Substitutions in an antibody Fv against a carboxypeptidase-like regulatory domain-containing protein

The target is a carboxypeptidase-like regulatory domain-containing protein from a Gemmatimonadota bacterium.

Target sequence: MIRDWLRGAFRASLTTAGLTLLAVGPLFGQASTGKIQGRVTDAGTGAPVSGAQVLVDGSTLGNLTNDQGFYFINEVPAGLQNVRAQFIGYRPFVIEGQRILAGQTTTLNFELEQTAV

Starting Fv, numbered sequentially along each chain: VH: EVQLQESGPSLVKPSQTLSLTCSVTGDSITSEIWSWIRKFPGNKLEYMGYIAYGGGTLYHPSLKSRISITRDTSKNQYYLQLNSVTTEDTATYYCASDEGDVWGAGTTVTVSS VL: DIVLTQSPATLSVTPGDSVSLSCRASQSVLLYLHWYQQKSHESPRLLIKYAFILESGIPSRFSGSGSGTDFTLSINSVETEDFGMYFCQQGLPQPYTFGGGTKLEIK

This is the structural model for those sequences.
């Protein structure tokens, strides 16, 4: 009876010691930036909009969409950001007050409306 | 037809707050991005900032500490507030669509004691 | 901020002349360059958007060209109503900026 009790407690002690070593690694500063990715499509057709500019307003951070309408923006300052998608022939659109979390990727998709002829 | 008209005081004293109204007709102010632009003596134009579809704003960095752009969707109006004005804020103030296809007539504001 | 330099500052012409107005950006704005006309006692009027697209209701004698840093507004056969100020504006990064203007005046 007592012998089994001591073996159970002894195994618990060994696992606790292993976990302590893993907690030391992340002692440096956290990233102050996040990432944005997404797709730009035509609101009427659903087709990808290639070559659209996606910008973080108030900065020079941005990218163009590829042939499938996808884009990726690195090193976006954490906090609330206005993100604009624009392309010739389409009405510009701004996603307002998007929260960007440090060290995370935020997905933002745009559906752009064609301008009237 | 979309039309914009600025209104507000033509004379403001230094250190006071400049408050202007843009009245929008022919379109809902929630369907476009709207901006304030000013023209200084000597024909220098300055983009001051915008208010967008959901009321989110962006301001020129040099004005950020003293500018506010707000709106009242029930009146179809948006507003400029510029705190702590100096004589350097003397200008003609325009409201405009952000795409620049529609402008108000402009209102001249003189900052003088 | 992106500086837009317009030249010449003043252009004196006779009606019927064809003219070109220059706008140079301090760094690339791709195609996000717009042209405005402003006559005395009027608000600005959009002429050309995205370097080359003529705004609805603008006469076809107006045209735009260029990309990147060097842009041109052309007026083929200037008419008397064309005299006034012309401004370029970049719309790529905030804050948007305007050129100093070109005054088109009668000779």
């Amino acid at each position: 009876m007592i012998r089994d009790w001591l073996r159970g407690a002894f195994r618990a002690s060994l696992t606790t010691a292993g976990l302590t070593l893993l907690a030391v690694g992340p002692l440096f500063g956290q990233a102050s930036t996040g990432k944005i990715q997404g797709r730009v499509t035509d609101a009427g057709t659903g087709a990808p909009v290639s070559g659209a500019q996606v910008l973080v307003d108030g900065s020079t951070l941005g990218n163009l969409t590829n042939d499938q309408g996808f884009y990726f923006i690195n090193e976006v300052p954490a906090g609330l950001q206005n993100v604009r998608a624009q392309f010739i022939g389409y009405r510009p659109f701004v996603i307002e007050g998007q929260r960007i979390l440090a060290g995370q990727t935020t997905t933002l998709n745009f559906e752009l409306e064609q301008t009237a002829v | 037809e979309v039309q914009l008209q600025e209104s507000g005081p033509s004379l403001v004293k230094p250190s006071q707050t400049l408050s202007l109204t843009c009245s929008v007709t022919g379109d809902s102010i929630t369907s476009e991005i709207w901006s304030w632009i000013r023209k200084f003596p000597g024909n220098k134009l300055e983009y001051m900032g915008y208010i967008a579809y959901g009321g989110g704003t962006l301001y020129h960095p040099s004005l950020k500490s003293r500018i506010s752009i707000t709106r009242d969707t029930s009146k179809n109006q948006y507003y400029l507030q510029l705190n702590s004005v100096t004589t350097e804020d003397t200008a003609t103030y325009y409201c405009a669509s952000d795409e620049g296809d529609v402008w108000g007539a402009g209102t001249t504001v003189t900052v003088s004691s | 901020d992106i500086v837009l330099t317009q030249s010449p500052a003043t252009l004196s012409v006779t009606p019927g002349d064809s003219v070109s107005l220059s706008c140079r950006a301090s760094q690339s704005v791709l195609l996000y360059l717009h042209w405005y006309q402003q006559k005395s006692h009027e608000s600005p009027r959009l002429l050309i958007k995205y370097a080359f697209i003529l705004e609805s209701g603008i006469p076809s004698r107006f045209s735009g060209s260029g990309s990147g840093t060097d842009f041109t507004l052309s007026i083929n056969s200037v008419e008397t109503e064309d005299f006034g100020m012309y401004f370029c504006q970049q719309g790529l990064p905030q804050p948007y900026t305007f050129g100093g203007g070109t005054k088109l005046e009668i000779k």

Every structure and outcome here is a prediction, with no affinity measurement behind it.

What happens when the starting design takes heavy A52->V in CDR-H2? The mutant is expected to reduce affinity sharply. Heavy A52 rests against target E96, and with valine no reliable complex emerges. There may be too little room here for a branched side chain.

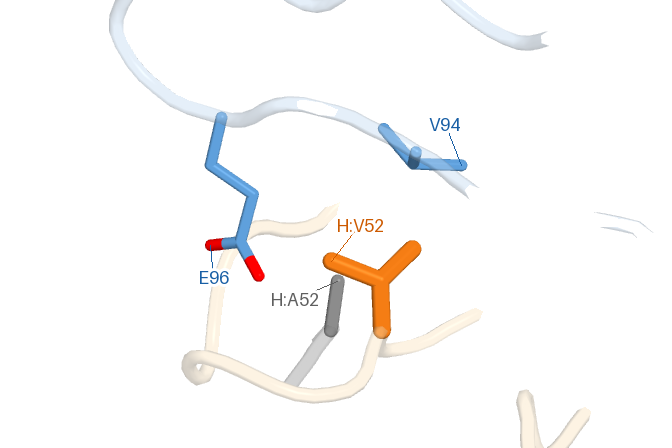
Heavy A52->V, with the old side chain in gray, the new one in orange, and target V94 and E96 in blue. These views use one predicted model apiece and draw its polar contacts as dashes; only those that persist from model to model count as bonds in the text.

How does heavy L58->I, also in CDR-H2, compare with the start? A large reduction in affinity is expected. The leucine lies against target D57, whereas the mutant cannot be placed with confidence. These side chains share size and hydrophobicity, so the likely problem is shape: isoleucine branches closer to the backbone.

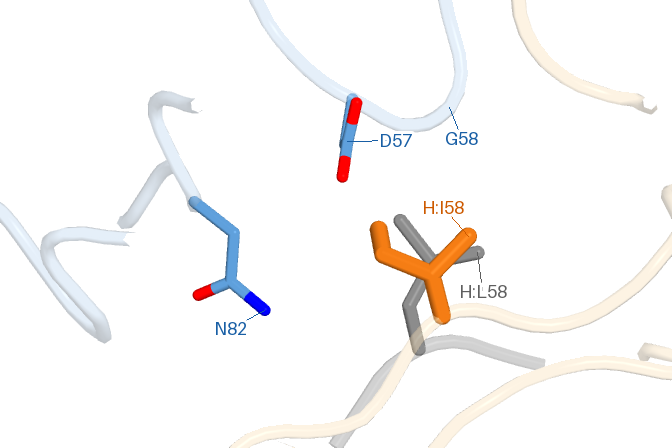
Heavy L58->I beside target D57, G58 and N82.

What does removing a CDR-H2 hydroxyl through heavy Y50->F do? It is expected to reduce affinity greatly. The tyrosine packs against target D57 and hydrogen-bonds to target D57 and N82. Phenylalanine keeps the ring but cannot form those bonds, which probably explains the loss, although its binding geometry is uncertain.

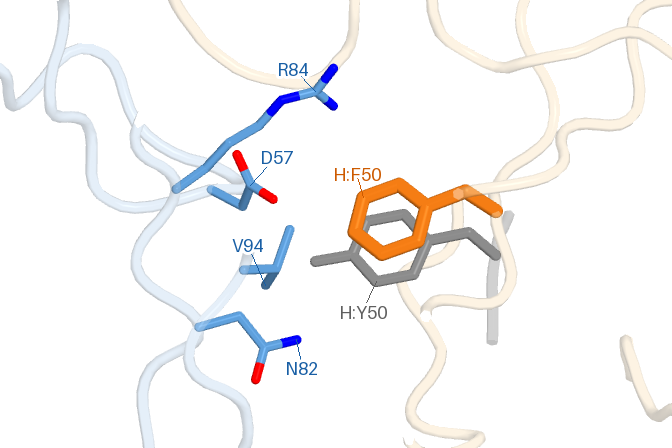
Heavy Y50->F with target D57, N82, R84 and V94.

How does heavy A52->I fare? This substitution is expected to reduce affinity steeply, leaving the starting design as the current lead. The alanine's contact with target E96 gives way to a complex too uncertain to interpret. As with valine, crowding is a reasonable inference.

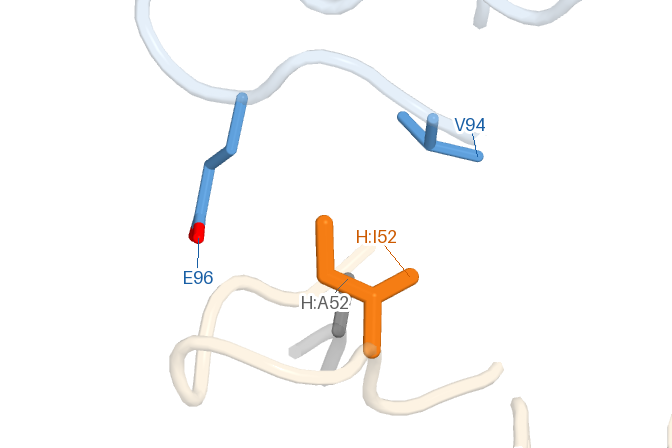
Heavy A52->I near target V94 and E96.

What follows from heavy Y53->D in CDR-H2? Affinity is expected to fall. The tyrosine leans on target F93 and hydrogen-bonds to the backbone of target P92, while its own backbone bonds to target E96. The mutant has no dependable placement, but losing the ring and bringing a negative charge near target E96 could both be costly.

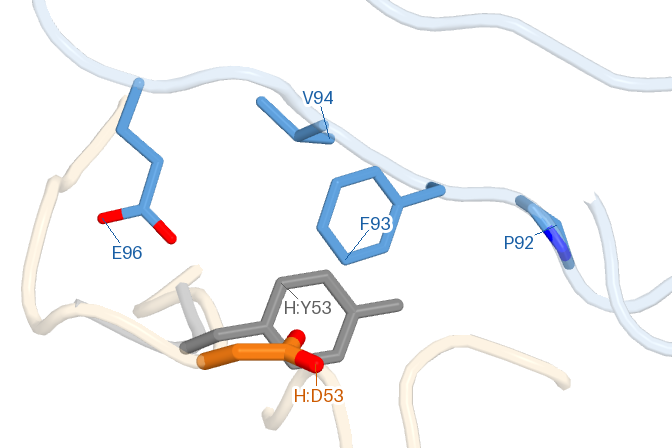
Heavy Y53->D alongside target P92, F93, V94 and E96.

What if heavy A52->G removes the side chain altogether? Expected affinity is about unchanged, and the current lead keeps alanine. Glycine only grazes target E96, and heavy Y50 loses its packing against target D57. Taken with valine and isoleucine, this suggests that staying small matters more here than the methyl group's contact.

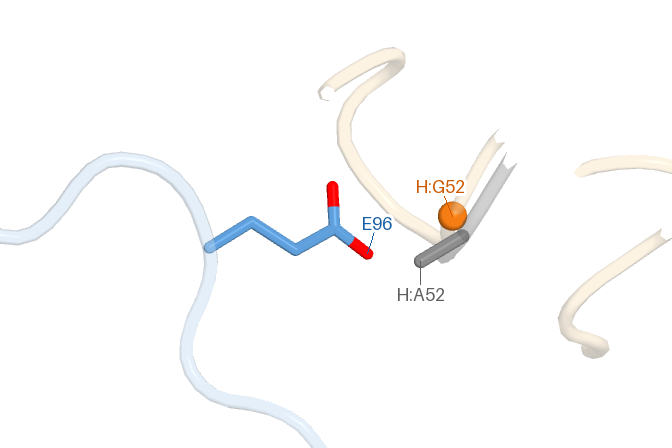
Heavy A52->G next to target E96.

What is the effect of heavy G56->S in the same loop? It is expected to enhance affinity, and this mutant becomes the current lead. Glycine offers only a backbone hydrogen bond to target E96. Serine keeps it, packs against that glutamate, and adds side-chain hydrogen bonds to target N82 and E96. A small hydroxyl-bearing side chain plausibly suits this amide and carboxylate.

Other contacts shift too. Heavy Y53 gains packing against target V94 and E96, and light Y32 gains a hydrogen bond to the backbone of target Q86. Meanwhile, heavy Y53 loses its bond to the backbone of target P92, and the heavy T57 backbone loses its bond to target N82.

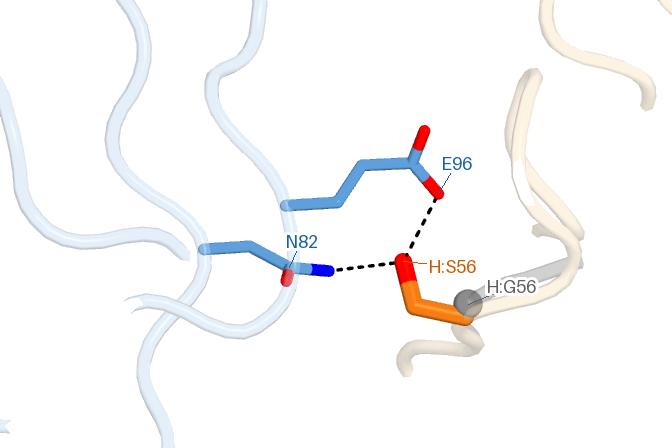
Heavy G56->S with target N82 and E96, the old binder superimposed on the new pose.

With heavy S56 in place, what does light L30->D in CDR-L1 do? The substitution is expected to reduce affinity, so leucine stays. Leucine merely brushes target Q53, whereas aspartate hydrogen-bonds to it, so the contacts do not explain the result. The cost of stripping water from a carboxylate may outweigh the new bond.

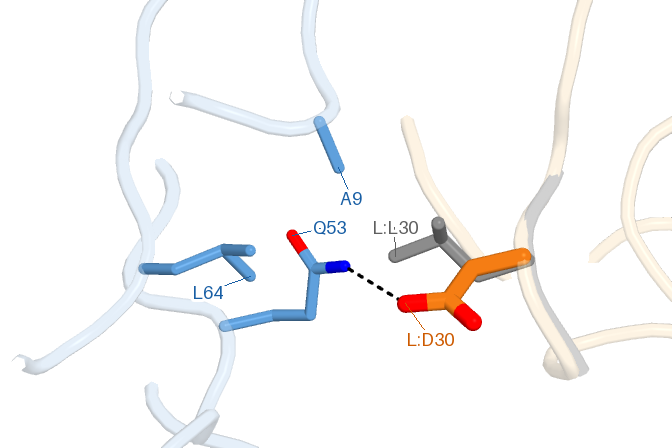
Light L30->D near target A9, Q53 and L64.

How does the current lead respond to heavy Y50->S? Its affinity is expected to drop markedly. The tyrosine's hydrogen bonds to target D57 and N82 have no trustworthy counterpart in the mutant, whose placement is unresolved. Serine has a hydroxyl, but is probably too short to reach those partners or replace the ring's packing.

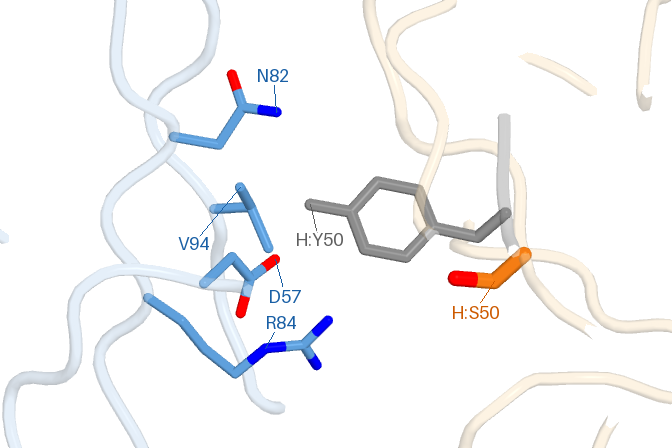
Heavy Y50->S shown with target D57, N82, R84 and V94.

What comes of heavy E99->Q in CDR-H3? Enhanced affinity is expected, and the substitution joins heavy S56 in the current lead. Both side chains sit against target P92, so the contacts alone do not account for the difference. A neutral amide may be easier to bury beside a nonpolar proline ring than a charged group of similar size.

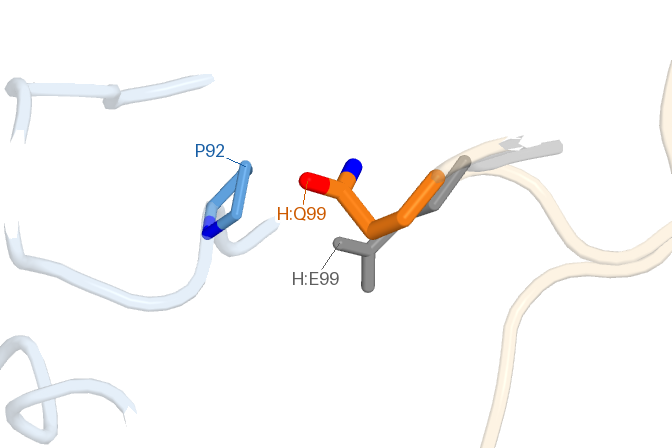
Heavy E99->Q beside target P92.

And the neighboring substitution, heavy D98->L? It is expected to reduce affinity severely. The aspartate forms a salt bridge with target R84, and the leucine mutant yields no convincing complex. A hydrocarbon side chain would presumably deprive that arginine of its charged partner.

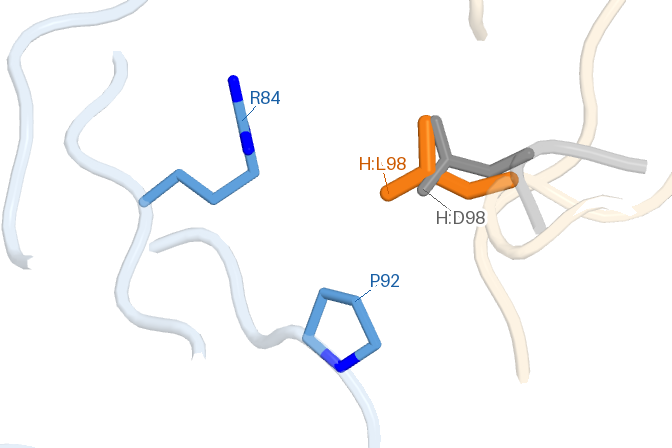
Heavy D98->L with target R84 and P92.

Where does heavy Y53->M leave the design? The mutant is expected to reduce affinity and is not kept. In the current lead, the tyrosine spreads across target F93, V94 and E96. Methionine packs against only F93 of these, though its backbone hydrogen-bonds to target E96, and light L92 loses its packing with target L55. Together with the aspartate result, this suggests that a broad ring covers the patch better.

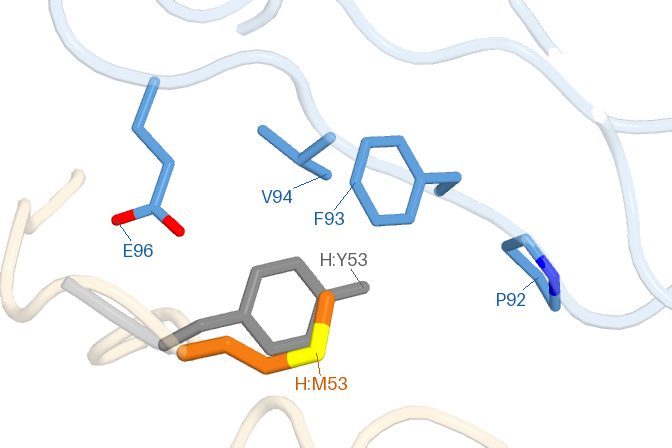
Heavy Y53->M near target P92, F93, V94 and E96.

What does a positive charge do in heavy Y50->R? Expected affinity is greatly reduced. Arginine could in principle pair with target D57, but no well-defined complex replaces the tyrosine's packing and hydrogen bonds. Complementary charge seems insufficient without the ring's geometry.

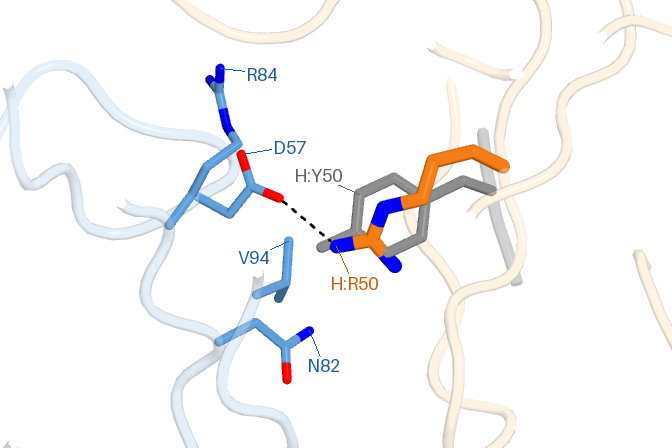
Heavy Y50->R alongside target D57, N82, R84 and V94.

What about a negative charge, heavy Y50->E? This too is expected to reduce affinity by a wide margin, and tyrosine remains. The mutant's contacts are uncertain, but a carboxylate could repel target D57, to which the tyrosine hydrogen-bonds. All the replacements tried here are consistent with a need for ring and hydroxyl together.

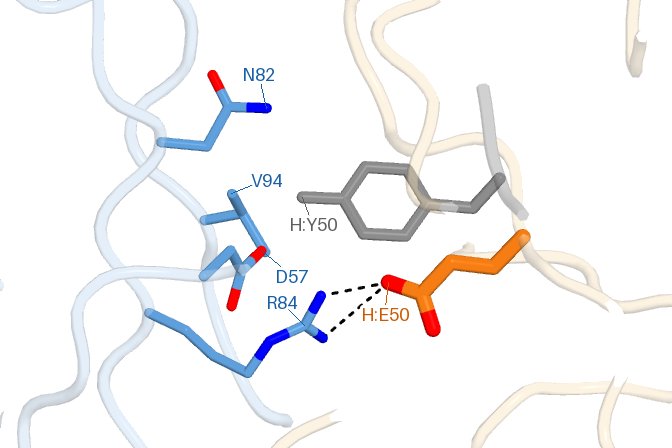
Heavy Y50->E near target D57, N82, R84 and V94.

What changes with light P93->F in CDR-L3? The substitution is expected to enhance affinity and is carried forward. Proline makes only glancing contact with target L55 and S59, while phenylalanine settles against target L55 and T60. The added nonpolar contact apparently outweighs the loss of a hydrogen bond between the light G91 backbone and target Q86.

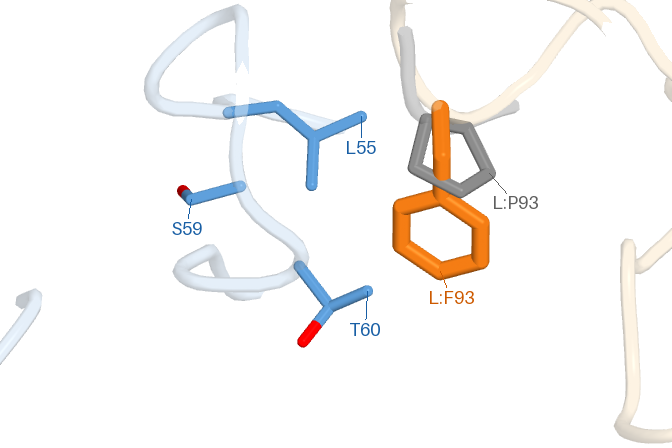
Light P93->F with target L55, S59 and T60.

The best design overall combines heavy G56->S, heavy E99->Q and light P93->F, which together are expected to enhance affinity greatly over the start. Its interface is predicted with confidence.

Final Fv: VH: EVQLQESGPSLVKPSQTLSLTCSVTGDSITSEIWSWIRKFPGNKLEYMGYIAYGGSTLYHPSLKSRISITRDTSKNQYYLQLNSVTTEDTATYYCASDQGDVWGAGTTVTVSS VL: DIVLTQSPATLSVTPGDSVSLSCRASQSVLLYLHWYQQKSHESPRLLIKYAFILESGIPSRFSGSGSGTDFTLSINSVETEDFGMYFCQQGLFQPYTFGGGTKLEIK

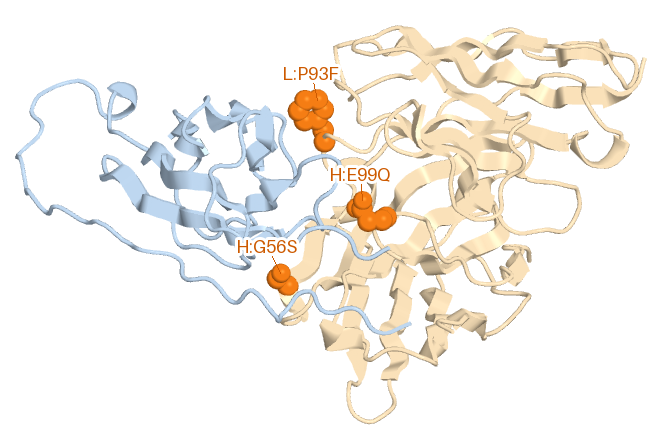
The whole final complex, with the target in pale blue, the binder in pale orange, and side chains that differ from the start as orange spheres.

Against this target, the predictions favor a closely fitted set of heavy-chain contacts. Heavy Y50 supplies a ring and hydroxyl for target D57 and N82, heavy D98 a negative charge for target R84, and heavy L58 a leucine's shape against target D57. Around target E96, they favor alanine or glycine at heavy 52, a broad aromatic ring at heavy 53, and a small hydrogen-bonding serine at heavy 56. Neutral glutamine is preferred at heavy 99 beside target P92, and phenylalanine at light 93 against target L55 and T60. In the modelled complex, light Y50, F52 and I53 also gather around target I88, and light Y96 hydrogen-bonds to target R84, though these positions are untested.

The predictions disfavor branched bulk at heavy 52, isoleucine at heavy 58, the tested replacements for heavy Y50 and Y53, a hydrophobic leucine at heavy 98, and aspartate at light 30, even though it adds a hydrogen bond.